# Reading the interface of a minibinder and a FixG immunoglobulin-like domain

## The starting design

The starting design is an 89-residue helical minibinder. Its target is a FixG C-terminal immunoglobulin-like domain-containing protein from a Cytophagales bacterium.

Target sequence: MVSLLLLRSDVETSILRTPGMTYQVREDGRISNLYNVSMLNKTTEELPLRLELVSPAGELSWVGDGISHVEQQASAEGTLFMIIDKQNLNPMKTEVEVAVYRGEELIETVKTNFMGPF

Starting binder: DEARVLIREIARKLREGQRLLRNGGSLEEFRRKYRESVDVYYRAREYLASTGDDSDEVENLRILARYLRDVMYELQDRIKTLEDEERRQ

Structure prediction before any mutation:
């Protein structure tokens, strides 16, 4: 319990589907949703941070440069696409789990929703 | 390349526009954001109309441009509301 609380207090990550922006069907048939990402670094050092889609299987694609480092005691914002094959989606809404890493260290897991056509 | 530049500009306008819509602002702030968004949107449309590229990057740009258009409509609606409020004062 204590170690999880310490991990959560080091970095705060928000991943929220962009309001009013509906899912899109890509040319290859995969479904995309757009997300606003905010990452707050509460530590006294610059952190290299990385996001990884844990479930369902799919792709994260930053819009523009993305977030790769966050300055000490600062926040960074970015936008990304999640692109997921229809066969990995539940009807209408699928819960998405994104891992936040500092190097090889898992520091938190964030859950959000993915909206599909079903 | 030009697609990458447009993608960065659209991403910024999307974030700025949605923040303004969420948090509110002055009539002039809304007008400025609308004008900036229209400029980027039509530059993206011109590029998309002339490109023969069918890459994932161009598809991302096309999708982002559609999202920006939707934000532009919301900004315009808010501008109309604020203009109506000023006329009543």
């Amino acid at each position: 319990m204590v170690s999880l609380l310490l991990l959560r207090s080091d970095v705060e990550t928000s991943i929220l589907r962009t309001p009013g922006m509906t899912y899109q069907v890509r040319e290859d048939g995969r479904i995309s949703n757009l997300y606003n990402v905010s990452m707050l670094n509460k530590t006294t050092e610059e952190l290299p941070l990385r996001l990884e889609l844990v479930s369902p299987a799919g792709e994260l694609s930053w819009v523009g440069d993305g977030i790769s480092h966050v300055e000490q005691q600062a926040s960074a914002e970015g936008t990304l696409f999640m692109i997921i094959d229809k066969q990995n989606l539940n009807p209408m809404k699928t819960e998405v789990e994104v891992a936040v890493y500092r190097g090889e260290e898992l520091i938190e897991t964030v859950k959000t929703n993915f909206m599909g056509p079903f | 390349d030009e697609a990458r530049v447009l993608i960065r500009e659209i991403a910024r306008k999307l974030r700025e526009g949605q923040r303004l819509l969420r948090n509110g602002g002055s009539l002039e702030e809304f007008r400025r954001k609308y004008r900036e968004s229209v400029d980027v949107y039509y530059r993206a449309r011109e590029y998309l109309a002339s490109t023969g590229d069918d890459s994932d990057e161009v598809e991302n740009l096309r999708i982002l441009a559609r999202y920006l258009r939707d934000v532009m409509y919301e900004l315009q609606d808010r501008i109309k509301t604020l203009e109506d409020e000023e006329r009543r004062q």

The binder rests on the target through helices 1 and 3. On helix 1, I7 and A11 lie against target V63, R8 forms a salt bridge with target D65, and R15 hydrogen-bonds to target T79. On helix 3, I63, L64 and Y67 cover a largely hydrophobic patch formed by target M21, L34 and F81, while E59, N60 and R62 meet target R26 and E27.

All structures and binding outcomes here are computed predictions, not measurements. Each variant is compared with the parent sequence, the best design up to that point, and mutations always refer to the binder.

## I7->F and R15->K

I7 contacts target V63, and R15 bonds to target T79. Together, these mutations leave predicted affinity about as it is, and the parent sequence stays. F7 still meets V63, while K15 loses the hydrogen bond. A new salt bridge from binder D56 to target R30 may compensate.

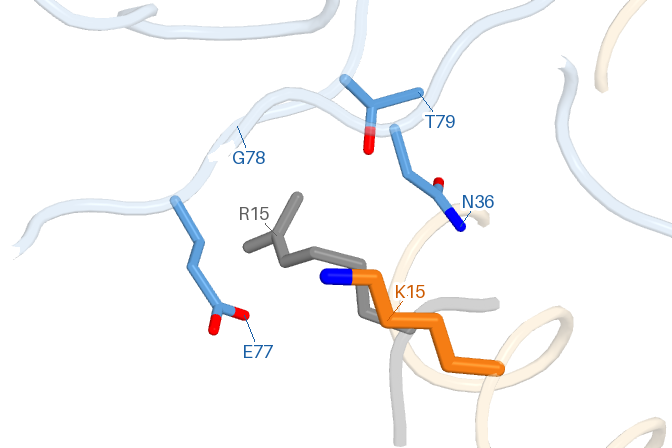
R15->K near target N36, E77, G78 and T79, with the old side chain gray, the new one orange and target residues blue. The close-ups each come from a single predicted structure, whose polar contacts are dashed; the text counts only contacts that most of the models share.

## Y67->F

Y67 lies against target M21, Q24 and L34 and hydrogen-bonds to the T22 backbone. Were the binder to take on Y67->F, the expected result would be weaker binding, so tyrosine stays. The ring keeps its neighbors and adds target F81, but without a hydroxyl it cannot bond to T22, a plausible cost in this setting.

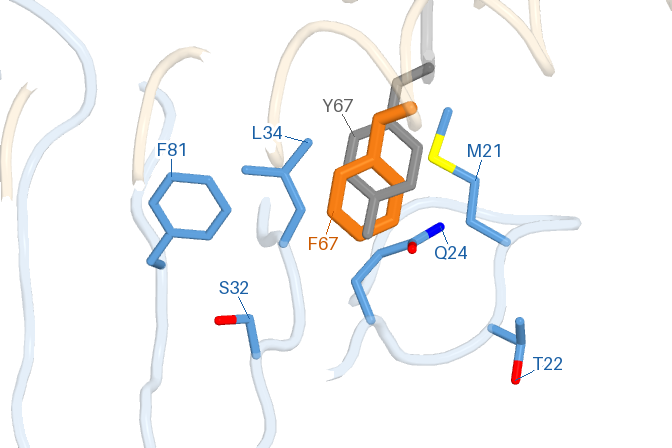
Y67->F among target M21, T22, Q24, L34 and F81.

## R8->M, R62->M, Y67->A and V71->R

R8 and R62 pair with target D65 and E27, Y67 covers the hydrophobic patch, and V71 grazes target M21. With these mutations, modelled affinity falls, and the set is dropped. Both salt bridges vanish, and A67 retains only M21. R71 bonds to the target P19 backbone, apparently too little to offset those losses.

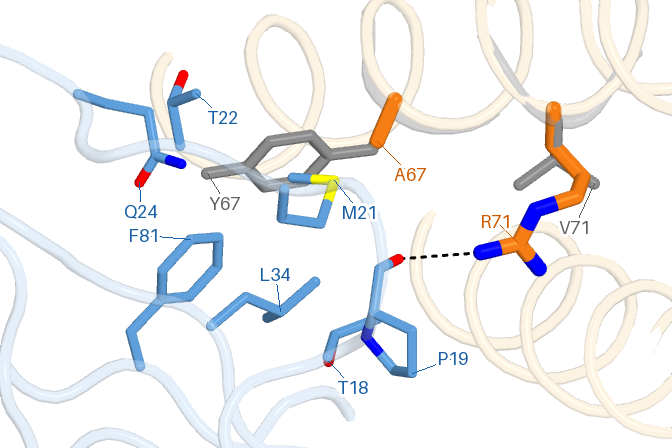
Y67->A and V71->R near target P19, M21, Q24 and L34.

## L14->F and V71->W

L14 rests on target M21, which V71 only brushes. The pair compromises predicted affinity and is discarded. F14 adds contact with target L34, and W71 remains peripheral. The contacts do not explain the decline.

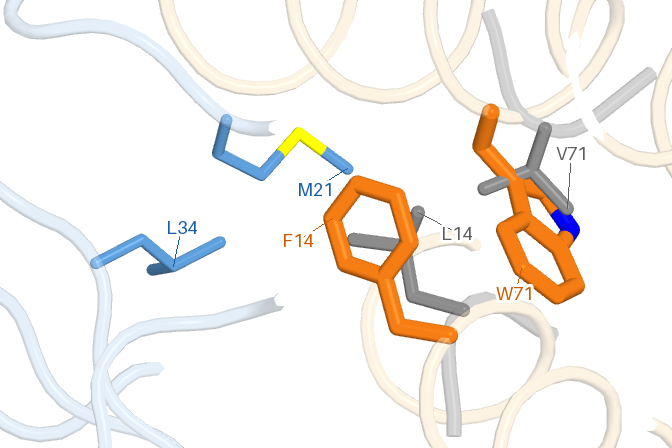
L14->F and V71->W beside target M21 and L34.

## R8->H, R19->T, E59->N and L64->I

R8 pairs with target D65, and R19 has no stable partner. E59 engages target R26 and E27, while L64 contacts target L34, V63 and F81. This combination weakens computed affinity and is not kept. The salt bridges at positions 8 and 59 disappear, and I64 reaches only V63. Branching close to the backbone may keep isoleucine from spanning the patch, though no single mutation can be blamed.

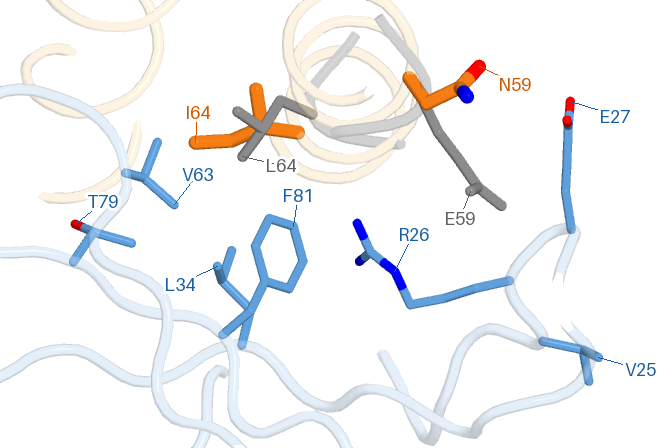
L64->I and E59->N near target R26, E27, L34, V63 and F81.

## I7->L

I7 sits against target V63. Were it leucine, the prediction would be essentially no change in binding, so the parent sequence stands. L7 makes the same hydrophobic contact.

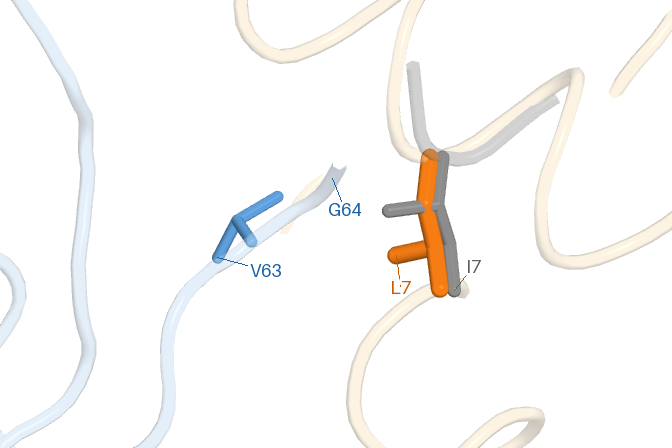
I7->L beside target V63 and G64.

## Y67->R

Y67 combines ring packing with a bond to the target T22 backbone. With arginine here, predicted affinity falls, and tyrosine is retained. R67 hydrogen-bonds to target T18 and the P19 backbone but gives up M21, Q24 and L34. Polar contacts seem a poor substitute for covering this surface.

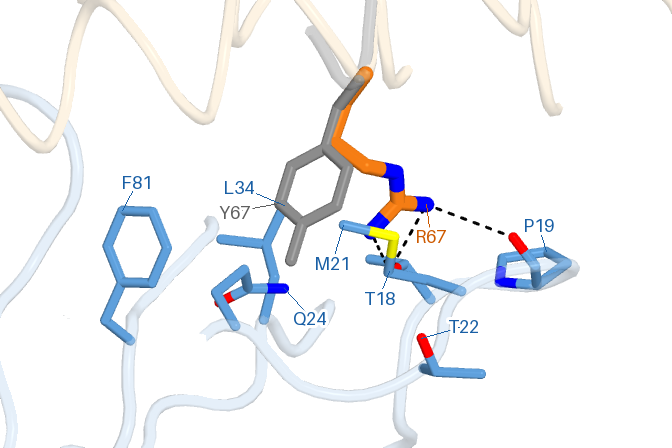
Y67->R near target T18, P19, M21, Q24 and L34.

## D53->E and E59->F

D53 is a loop residue with no lasting target contact. E59 forms a salt bridge with target R26 and bonds to the E27 backbone, but also lies near E27's negative charge. The two mutations boost predicted affinity, and this variant becomes the parent sequence.

F59 lies against R26, while E53 stays out of contact. An aromatic ring can pack along arginine without repelling the neighboring glutamate, which may explain the gain, although neither mutation is tested alone. Nearby contacts also shift: binder I63 and R66 reach target M21, and binder R62 loses its salt bridge.

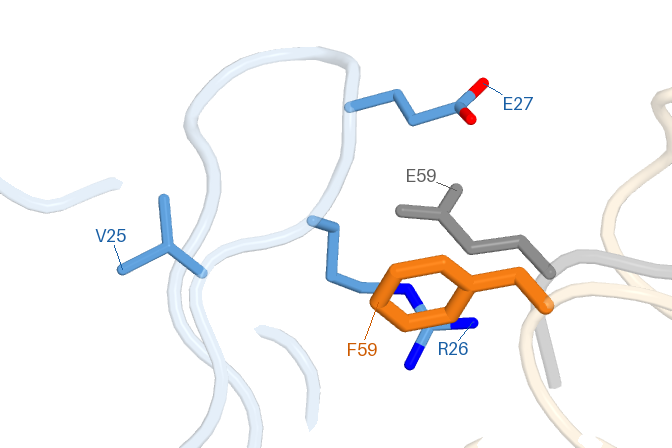
E59->F beside target V25, R26 and E27.

## D56->V and Y67->S

D56 skims target R26. Y67 now nestles against target T18, P19, G20, M21 and L34, hydrogen-bonding to Q24 and the M21 backbone. This pair sharply weakens predicted affinity and is dropped. V56 remains marginal, and S67 hardly reaches the target. The missing ring is the likelier cause, since serine's hydroxyl sits on too short a side chain to replace it.

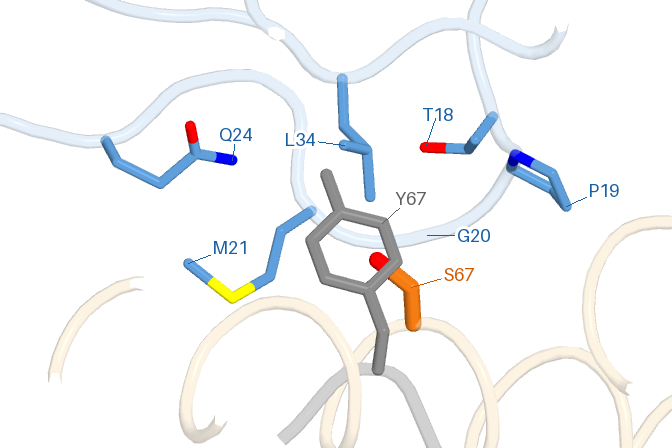
Y67->S near target T18, P19, G20, M21, Q24 and L34.

## Y67->F with F59 present

Y67 bonds to target Q24 and M21 while covering the adjacent loop. Were this parent sequence to take on Y67->F, modelled binding would be about the same, so tyrosine stays. F67 loses the hydrogen bonds but keeps all the packing, which appears to suffice in this background.

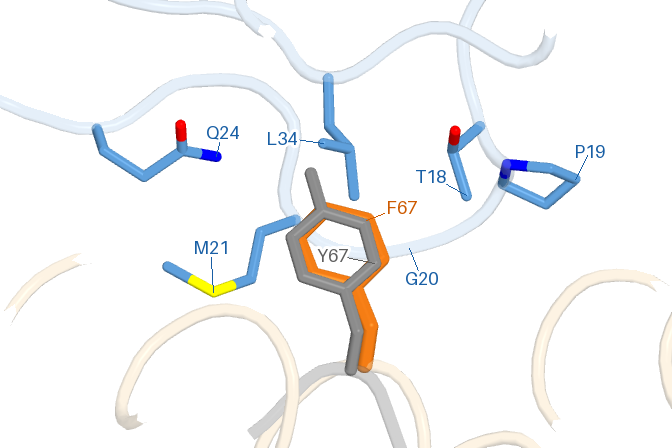
Y67->F against target T18, P19, G20, M21, Q24 and L34.

## I7->L with F59 present

I7 still contacts target V63. With leucine in its place, predicted affinity rises, and L7 enters the parent sequence. Its own partner is unchanged, but binder A11, R15 and L64 gain contact with target V63, E77 and F81, respectively. Leucine may let the helices settle more closely here. The same mutation was neutral earlier, so its benefit appears to depend on the background.

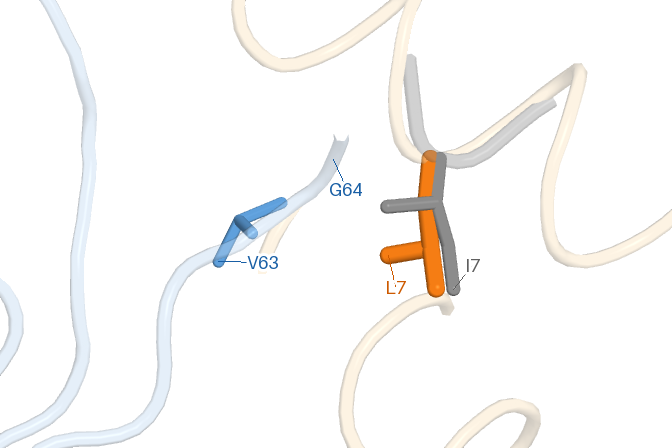
I7->L next to target V63 and G64.

## Y67->F and D70->R

Y67 spans target T18 through M21 and L34, whereas D70 has no regular partner. The pair severely compromises predicted affinity and is set aside. R70 bonds to the target G20 backbone, but F67 loses its hydrogen bonds and touches only T18 and M21. That reduced coverage may outweigh the new bond.

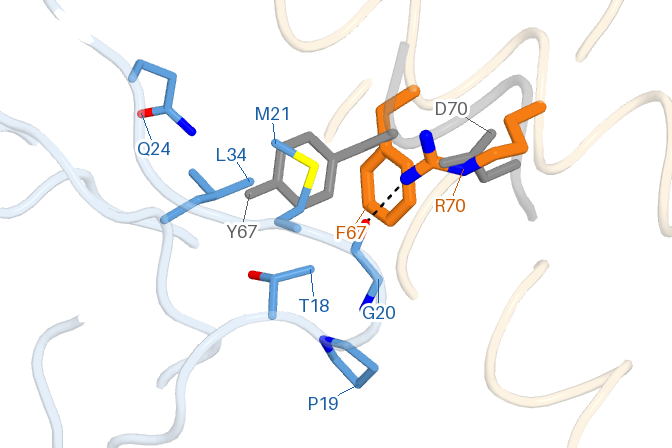
Y67->F and D70->R near target T18, P19, G20 and M21.

## L7->I, L14->I, R15->K and Y67->K

L7 contacts target V63, and L14 now meets target T18. R15 lies along target E77 and G78 and bonds to T79, while Y67 covers the loop around target M21. These mutations greatly weaken computed affinity, and none is kept. Both isoleucines pull away, K15 holds only E77, and K67 loses target L34 and Q24. The damage is probably shared between the helices.

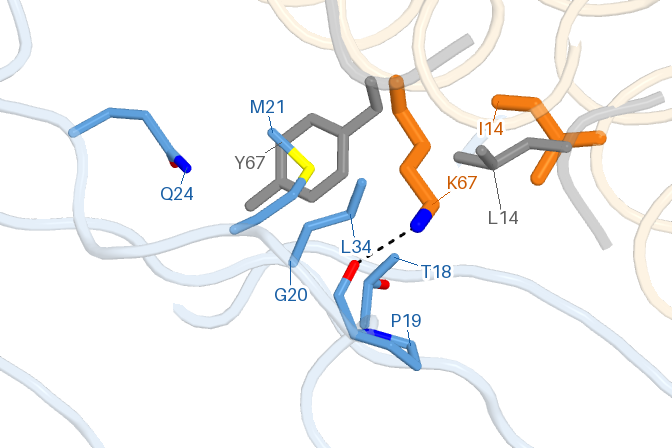
Y67->K and L14->I near target T18, P19, M21, Q24 and L34.

## L14->I and F59->E

L14 touches target T18, and F59 lies against target R26 and E27. Were the binder to take on both mutations, the predicted result would be weaker binding, so the parent sequence stays. I14 loses contact. E59 restores the R26 salt bridge but again sits near the like charges of target E27 and binder D56. This fits a preference for phenylalanine, though I14 may contribute.

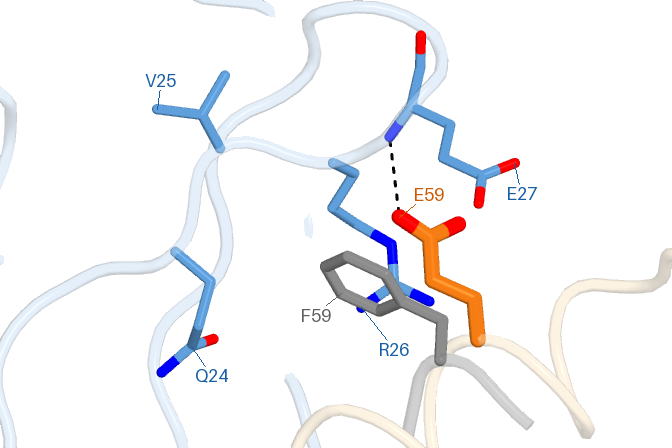
F59->E beside target Q24, V25, R26 and E27.

## Y67->F with L7 and F59 present

Y67 retains its broad packing and its bonds to target Q24 and M21. With phenylalanine here, predicted affinity falls steeply, and tyrosine stays. F67 loses those bonds along with contact to target P19 and L34. The hydroxyl may help seat the ring in this background, although the contacts do not show why the previous parent sequence could do without it.

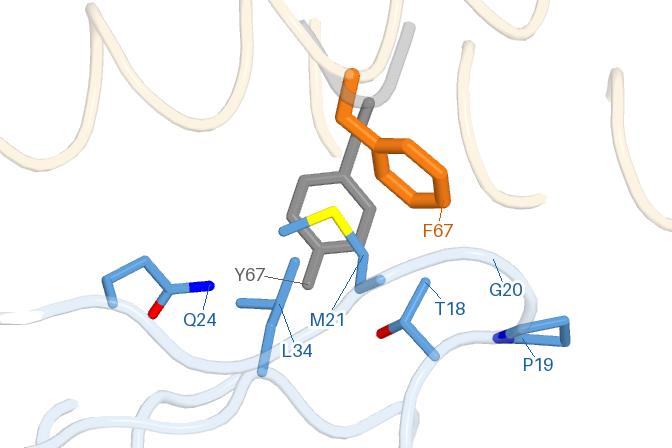
Y67->F among target T18, P19, G20, M21, Q24 and L34.

## Y67->F and E74->M

Y67 grips the loop around target M21, while E74 makes no sustained contact. The pair badly compromises modelled affinity and is discarded. F67 keeps only target T18 and M21, and M74 finds no partner. Y67->F alone produces a large drop in this parent sequence, so it probably accounts for this one.

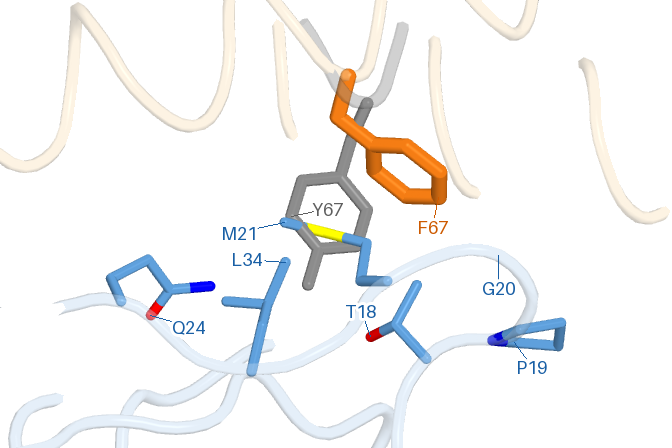
Y67->F near target T18, P19, G20, M21, Q24 and L34.

## F30->V, L68->V, D70->R and E74->M

F30 is on helix 2 and the others are on helix 3; none contacts the target consistently. Together, the mutations improve predicted affinity and all enter the parent sequence. Only R70 reaches the target, lying against G20. It may extend the interface beside Y67, but indirect effects of the other mutations cannot be excluded. R70 and M74 each appeared earlier alongside F67, which could have masked a benefit.

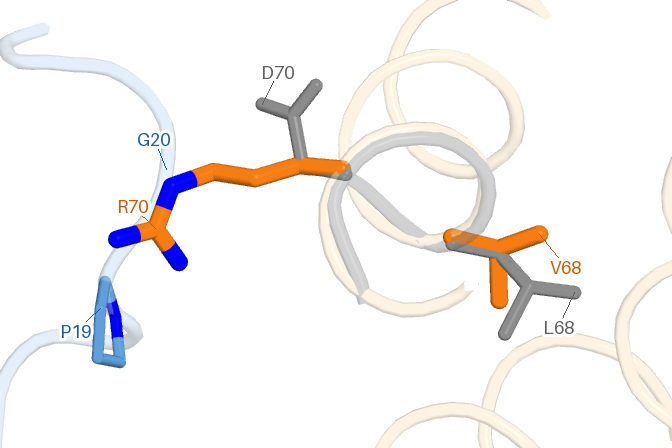
D70->R and L68->V, with target P19 and G20.

## R15->S

R15 runs along target E77 and G78 and bonds to T79. Were it serine, the expected result would be a large loss of binding, so arginine stays. S15 bonds to E77 but loses the packing and the T79 bond. Reach probably matters here, since lysine, another long, positive side chain, was tolerated alongside I7->F.

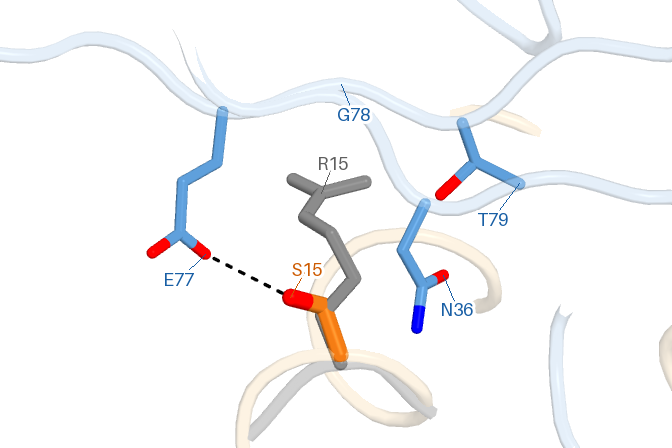
R15->S near target N36, E77, G78 and T79.

## The resulting design and what the target favors

The best design carries I7->L, F30->V, D53->E, E59->F, L68->V, D70->R and E74->M. It is predicted to bind far better than the starting design, and its interface is modelled with confidence.

Final binder: DEARVLLREIARKLREGQRLLRNGGSLEEVRRKYRESVDVYYRAREYLASTGEDSDEVFNLRILARYVRRVMYMLQDRIKTLEDEERRQ

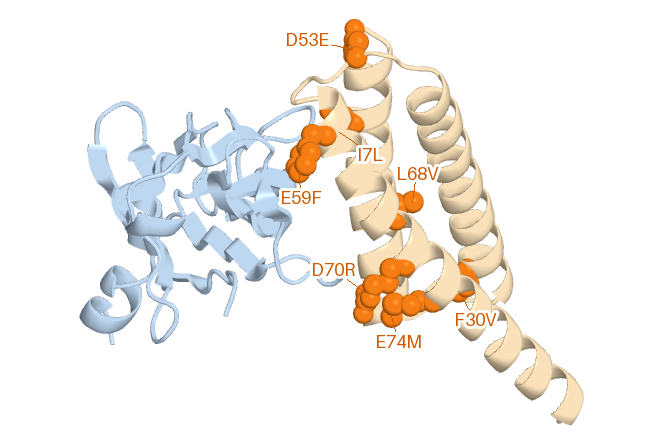
The final complex, with the target pale blue, the binder pale orange and side chains that differ from the start as orange spheres.

On helix 3, the predictions favor tyrosine at binder position 67, with its ring against target T18 through M21 and L34 and hydrogen bonds to Q24 and the M21 backbone. Binder I63 and L64 supply hydrophobic cover around target F81, and N60 bonds to target R26. The favored designs also place phenylalanine at 59 against target R26 and arginine at 70 beside target G20, though both arrive with other mutations.

On helix 1, the predictions favor leucine at 7, which joins A11 against target V63, and a long arginine at 15 reaching target E77 through T79. Binder R8 and R19 form salt bridges with target D65 and E77, and Q18 bonds to target N36, but their individual worth is untested.

The predictions disfavor small or charged residues at binder position 67 and serine at 15, and they make phenylalanine at 67 unreliable. More tentatively, they argue against isoleucine at 14 or 64 and against an acidic residue at 59, next to target E27.